# A nanobody against a Streptomyces ankyrin repeat domain

The target is an ankyrin repeat domain-containing protein from an unclassified Streptomyces, possibly just one domain of it.

Target sequence: MVADFSPAHQAVEMEDLDALGKLLDVGADVHEEHDGLSLLHHALDIAFNSDAECGEKQIDTVAFLLSRGADPTRRSGGGTGVSAEHMAFLADNARIFGMFAAWKREHGL

The site combines helical residues (E13, D45, I46, F48, N49, M87, L90, A91) with loops, including V2 to F5, D35 to L37 and T80 to V82. The binder is a nanobody, numbered sequentially along its chain.

Starting design: EVQLVESGGGLVQAGGSLRLSCVASGITIGGYAMAWYRQPPGNERDWVATITSFGTSYADSVKGRFTVSRDNAKNTLYLQMNSLEPEDTATYYCWDVRRRIWGQGTLVTVSS

Each round mutates the best design so far, called the working design, and is compared with it. All structures here are modeled, so every effect on binding is a prediction rather than a measurement.

## Round 1: T50K and S57N

In the binder's CDR2, T50 and S57 hydrogen-bond to the backbone of target D35 and G36, respectively. Our model suggests that T50K with S57N severely hinders recognition. No reliable binding pose emerges. Longer side chains may not fit so near the target's backbone, though either mutation could be responsible.

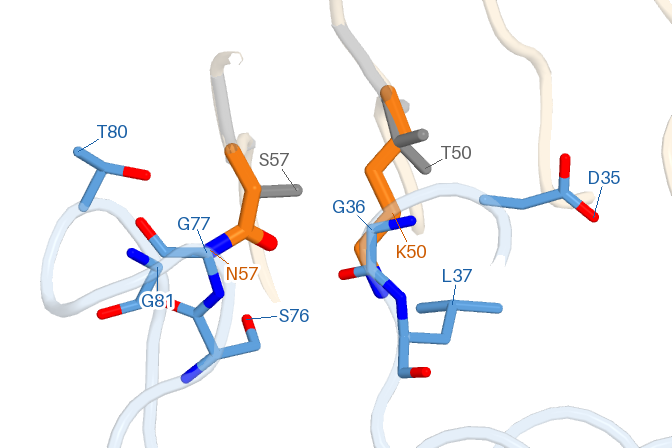
T50K and S57N laid onto the earlier pose near target D35 and G36, with old side chains gray, new ones orange and target residues blue. Here and below, any dashes link polar atoms that lie close in one sampled model; the description keeps to bonds found in a majority of the models.

## Round 2: A33L and F54L

A33 in CDR1 grazes target L37 and D45, while F54 in CDR2 rests against target F48, M87, L90 and A91. With A33L and F54L, the binder is predicted to bind far less strongly. Its position on the target becomes uncertain. Leucine could crowd position 33, cover the hydrophobic patch less well at 54, or both.

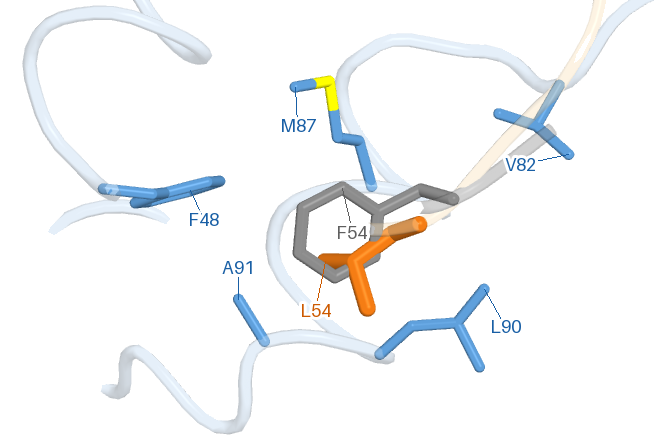
F54L beside target F48, M87, L90 and A91.

## Round 3: R100Y

R100 in CDR3 lies at the edge of target A3, D4 and F5. Upon R100Y, the complex is expected to form much less readily, and no convincing arrangement is found. A rigid ring may suit this spot poorly, but arginine's faint contacts do not explain so large an effect.

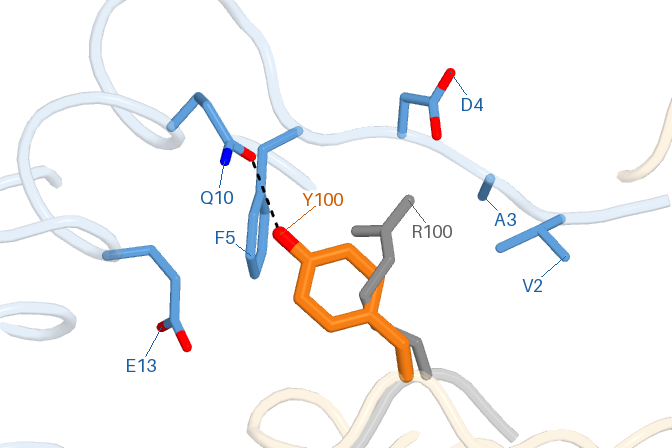
R100Y near target A3, D4 and F5.

## Round 4: Y32V and V97I

Y32 in CDR1 brushes target N49, and V97 in CDR3 packs against target D35. With Y32V and V97I, modeled engagement likely intensifies, and this variant becomes the working design.

V32 makes no lasting contact, whereas I97 reaches target F5 and L37 as well as D35. Isoleucine's extra carbon plausibly fills a hydrophobic gap, although neither mutation is tested alone.

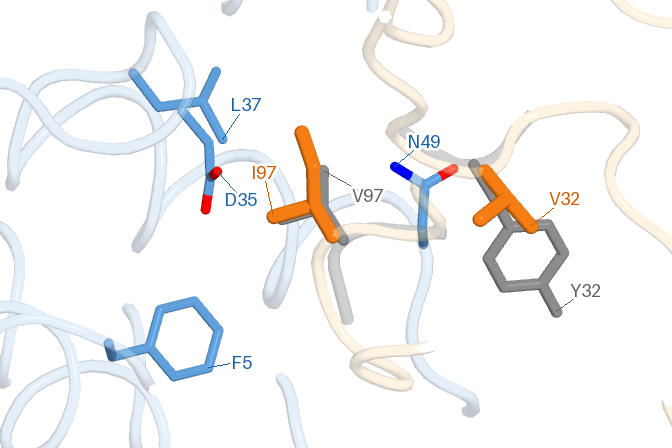
V97I and Y32V with target F5, D35, L37 and N49.

## Round 5: S57D and W95F

In the working design, S57 sits loosely by target G36, S76, G77, T80 and G81, and W95 in CDR3 hydrogen-bonds to target D35. Checked in silico, S57D with W95F looks like a downgrade.

D57 meets target S76 and bonds to the G77 backbone, but brings its negative charge near target E33. F95 lacks tryptophan's NH donor and scarcely reaches D35. Binder K63 gains a bond to G77, while both it and binder Y58 lose target T80. Repulsion and the lost contacts probably outweigh the gains.

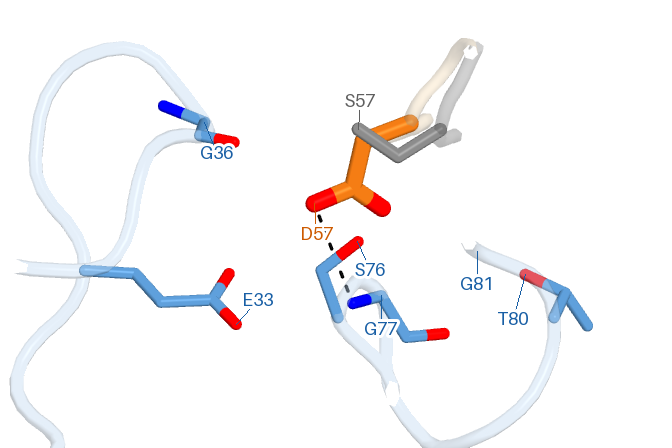
S57D among target E33, G36, S76 and G77.

## Round 6: V32F and R100Q

V32 has no regular partner, while R100 now lies against target D4 and F5 and forms a salt bridge with D35. In this model, V32F with R100Q appears to leave the binder better at binding. Both are carried forward.

F32 packs against target N49, and Q100 keeps only F5. The backbones of binder G31 and A33 gain hydrogen bonds to target N49 and D45, and binder R98 settles against target E13. A better-seated CDR1 may more than repay the lost salt bridge.

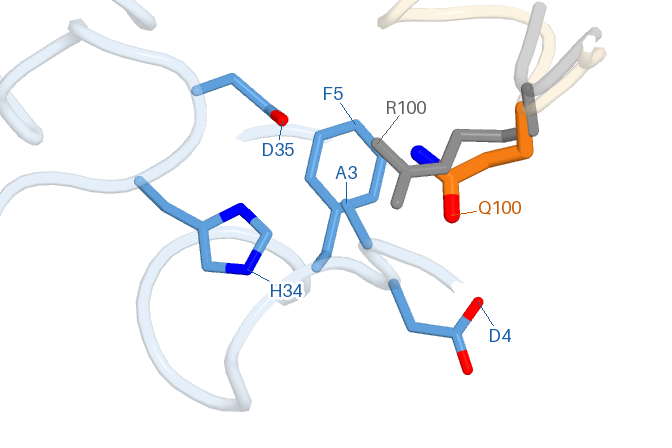
R100Q near target D4, F5 and D35.

## Round 7: F32Y and T50Q

F32 leans on target N49, and T50 bonds to the target's D35 backbone while touching L37. Our model suggests that F32Y with T50Q greatly hinders recognition, leaving no dependable pose. The starting design accommodates tyrosine at 32, so suspicion falls more on the long glutamine in threonine's compact place.

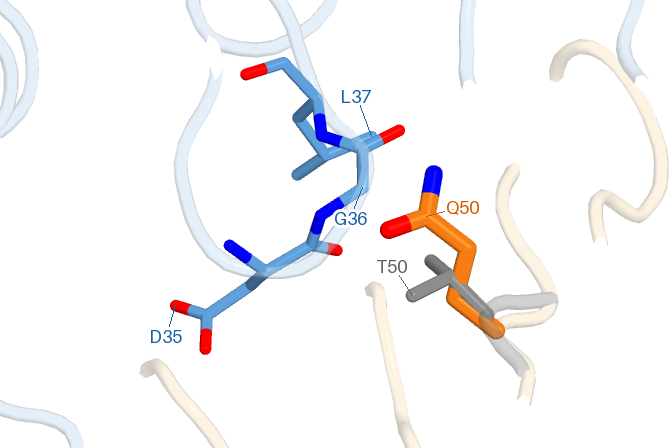
T50Q laid onto the earlier pose beside target D35, G36 and L37.

## Round 8: T56N

T56 in CDR2 only skims target T80, G81 and V82. Given T56N, the binder is predicted to bind more strongly, and the mutation joins the working design.

N56 skims the same residues, while binder Y37 loses its packing on target A3 and binder S53 its hydrogen bond to target N49. The contacts do not explain the gain. Asparagine may suit the loop's own shape.

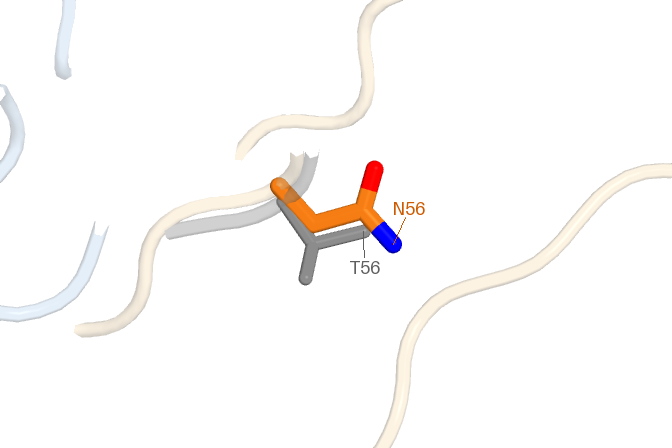
T56N, with no target residue close enough to be drawn.

## Round 9: T50N and S57T

T50 and S57 hydrogen-bond to the backbone of target D35 and G36, and T50 also touches L37. Upon T50N and S57T, the modeled complex forms far less readily and has no trustworthy geometry. Both replacements can still donate hydrogen bonds, which suggests that size and shape matter at one or both positions.

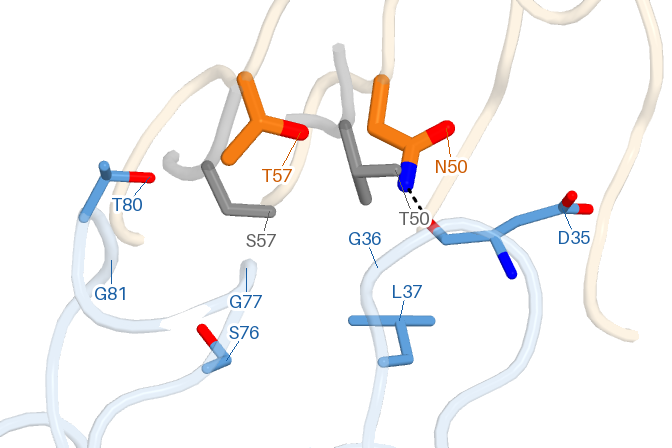
T50N and S57T beside target D35, G36 and L37.

## Round 10: N56R and Q100H

N56 lies lightly against target T80 to V82, and Q100 rests on target F5. With N56R and Q100H, predicted engagement likely fades sharply.

R56 barely reaches T80 and G81, and H100 retains F5. In the framework, Y37 regains target A3 and W47 loses target G77. These modest shifts leave the size of the drop unexplained.

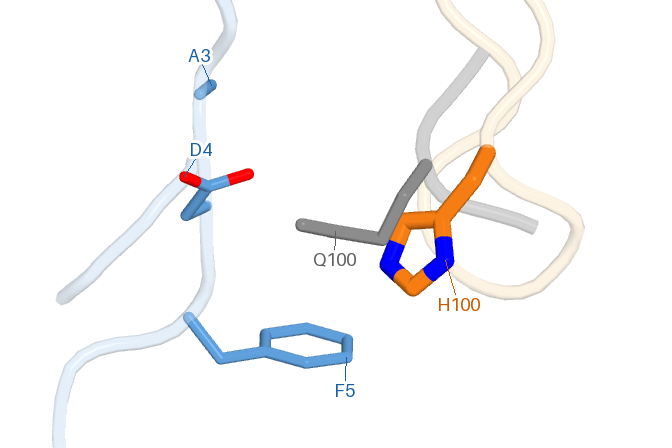
Q100H near target A3, D4 and F5.

## Round 11: G31R and S53N

G31 in CDR1 bonds to target N49 through its backbone, and S53 in CDR2 just grazes the same residue. Checked in silico, G31R with S53N looks like an upgrade. The working design takes both.

R31 keeps the backbone bond and adds one to N49's own backbone. N53 also hydrogen-bonds to N49, and binder F32 extends its packing to target D45 and I46. The longer polar side chains seem to secure this helix together, though their shares cannot be separated.

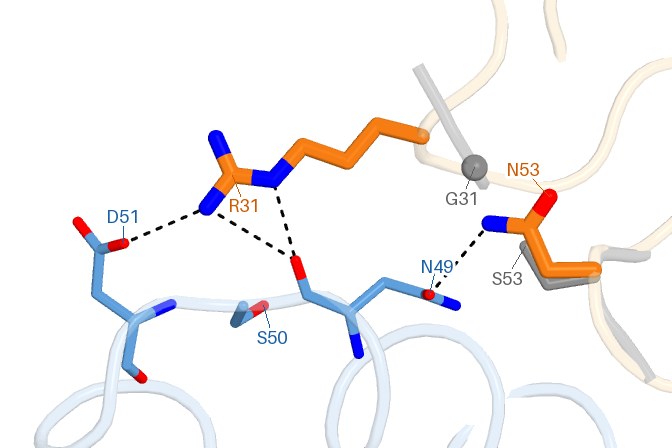
G31R and S53N around target N49, S50 and D51.

## Round 12: F32G and S57V

F32 now covers target D45, I46 and N49, while S57 bonds to the target's G36 backbone. In this model, F32G with S57V appears to leave the binder much worse at binding.

G32 hardly contacts the helix. V57 packs against target G36, S76, T80 and G81 but has no hydroxyl to bond with. Binder R31 loses its backbone bond to N49, and binder W47 loses target G77. Valine's packing apparently cannot make up for these losses.

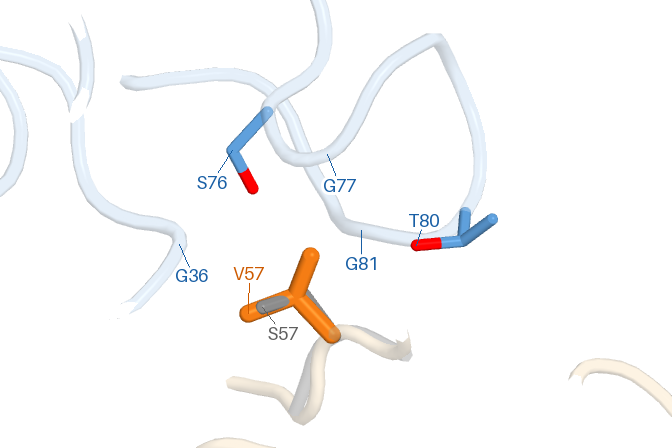
S57V among target G36, S76, T80 and G81.

## Round 13: F32L and F54H

F32 lies across target D45, I46 and N49, and F54 occupies the patch of target F48, M87, L90 and A91. Our model suggests that F32L with F54H strongly hinders recognition. The binder cannot be placed with any certainty. Leucine lacks the flat ring, and histidine brings polarity to a greasy surface, so either could contribute.

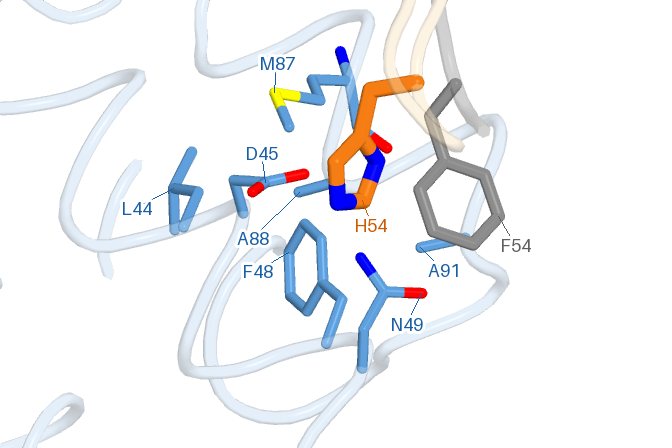
F54H laid onto the earlier pose near target F48, M87 and A91.

## Round 14: G55S and R98Q

G55 in CDR2 brushes target V82, while R98 in CDR3 packs on target E13 and I46 and forms a salt bridge with E13. Edited by G55S and R98Q, the binder is expected to bind far less strongly.

S55 touches V82 and bonds to its backbone, and binder F32 gains target S50, but binder W47 loses target G77. The shorter, neutral Q98 makes only glancing contacts. Losing the salt bridge is a likely cause, although giving up glycine could also strain CDR2.

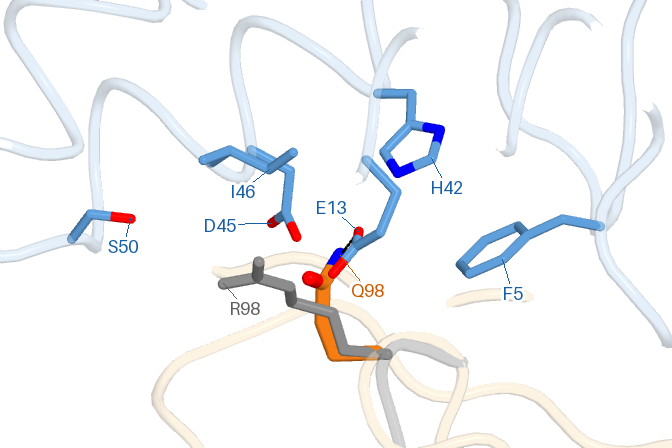
R98Q near target E13, D45 and I46.

## Round 15: A33R

A33 hydrogen-bonds to target D45 through its backbone. Upon A33R, the complex is predicted to form much less readily.

R33 makes salt bridges with target E13 and D45, bonds to H42 and packs against L37 and D45. Yet its neighbor in the binder, F32, loses target D45, I46 and N49. The bulky arginine probably displaces CDR1, a cost that complementary charge does not recover.

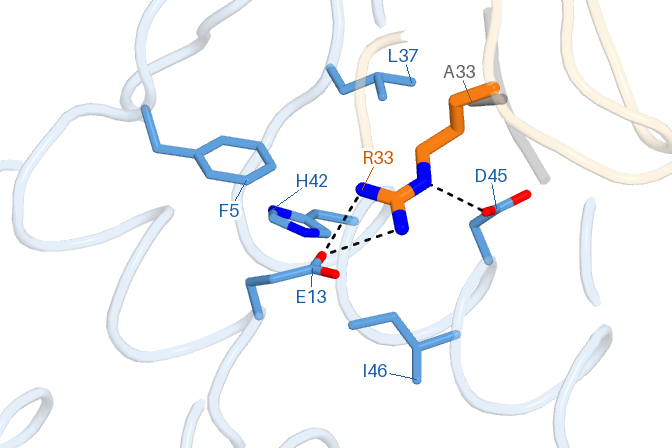
A33R among target E13, L37, H42 and D45.

## Round 16: A33N

A33, with its backbone bond to target D45, is again the site. With A33N, modeled engagement likely fades steeply.

N33 bonds to D45 through its side chain instead, but binder R31 loses both bonds to target N49, and binder F32 loses D45. Even a moderate increase in size seems to unseat the loop.

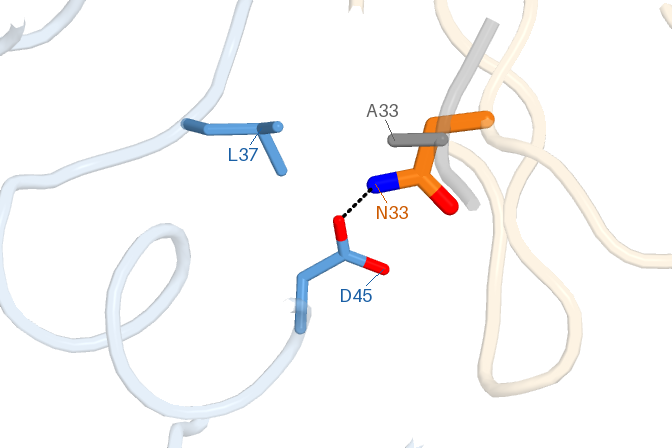
A33N beside target L37 and D45.

## Round 17: F32S and R98Y

F32 packs along target D45, I46 and N49, and R98 pairs with target E13 while touching I46. Checked in silico, F32S with R98Y looks like a major downgrade.

S32 has no persistent partner. Y98 packs against target F5, H42 and D45 and bonds to D45, while binder A33 loses its backbone bond to that residue. Tyrosine's new contacts apparently cannot replace both the salt bridge and CDR1's hold.

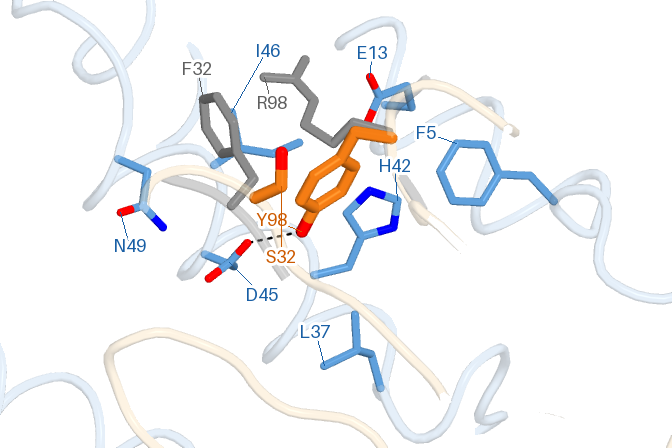
R98Y and F32S with target F5, E13, H42, D45 and N49.

## What this target wants from a binder

The best design overall comes from round 11 and differs from the start by G31R, Y32F, S53N, T56N, V97I and R100Q. It is predicted to bind far better than the starting design, with a confidently modeled interface.

Final design: EVQLVESGGGLVQAGGSLRLSCVASGITIGRFAMAWYRQPPGNERDWVATITNFGNSYADSVKGRFTVSRDNAKNTLYLQMNSLEPEDTATYYCWDIRRQIWGQGTLVTVSS

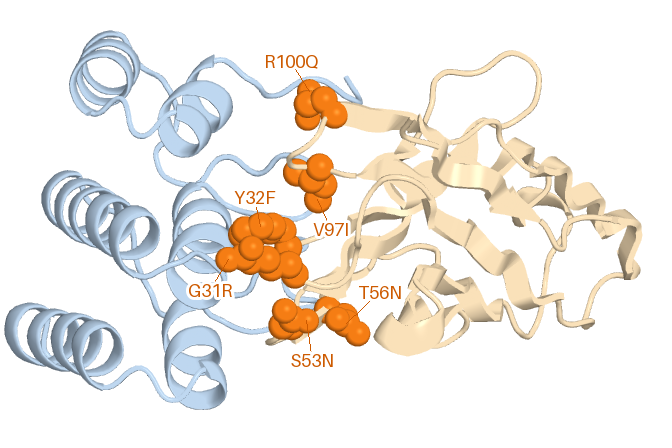
The whole final complex, with the target pale blue, the binder pale orange and side chains that differ from the start as orange spheres.

The predictions favor a CDR1 lying close along the target's D45 to N49 helix, with phenylalanine at binder position 32, a small alanine at 33, and hydrogen-bonding side chains at 31 and 53 to meet target N49.

In CDR2, they favor F54 on the hydrophobic patch of target F48, M87, L90 and A91, and the small hydroxyl residues T50 and S57 against the target's D35 and G36 backbone. N56 helps for reasons the contacts do not reveal. In CDR3, they favor W95 bonding to target D35, I97 and Q100 against target F5, and a positive R98 opposite target E13. Framework residues Y37, W47, K63 and W102 add support along the target's loops, as does Y58 of CDR2.

Most of these preferences rest on paired mutations and are therefore tentative. The clearest things to avoid, each tested alone, are arginine or asparagine at 33 and tyrosine at 100. Paired results also caution against enlarging 50 or 57, placing an acid near target E33, and removing the ring at 54 or the charge at 98. In these models, a new contact is rarely worth disturbing those around it.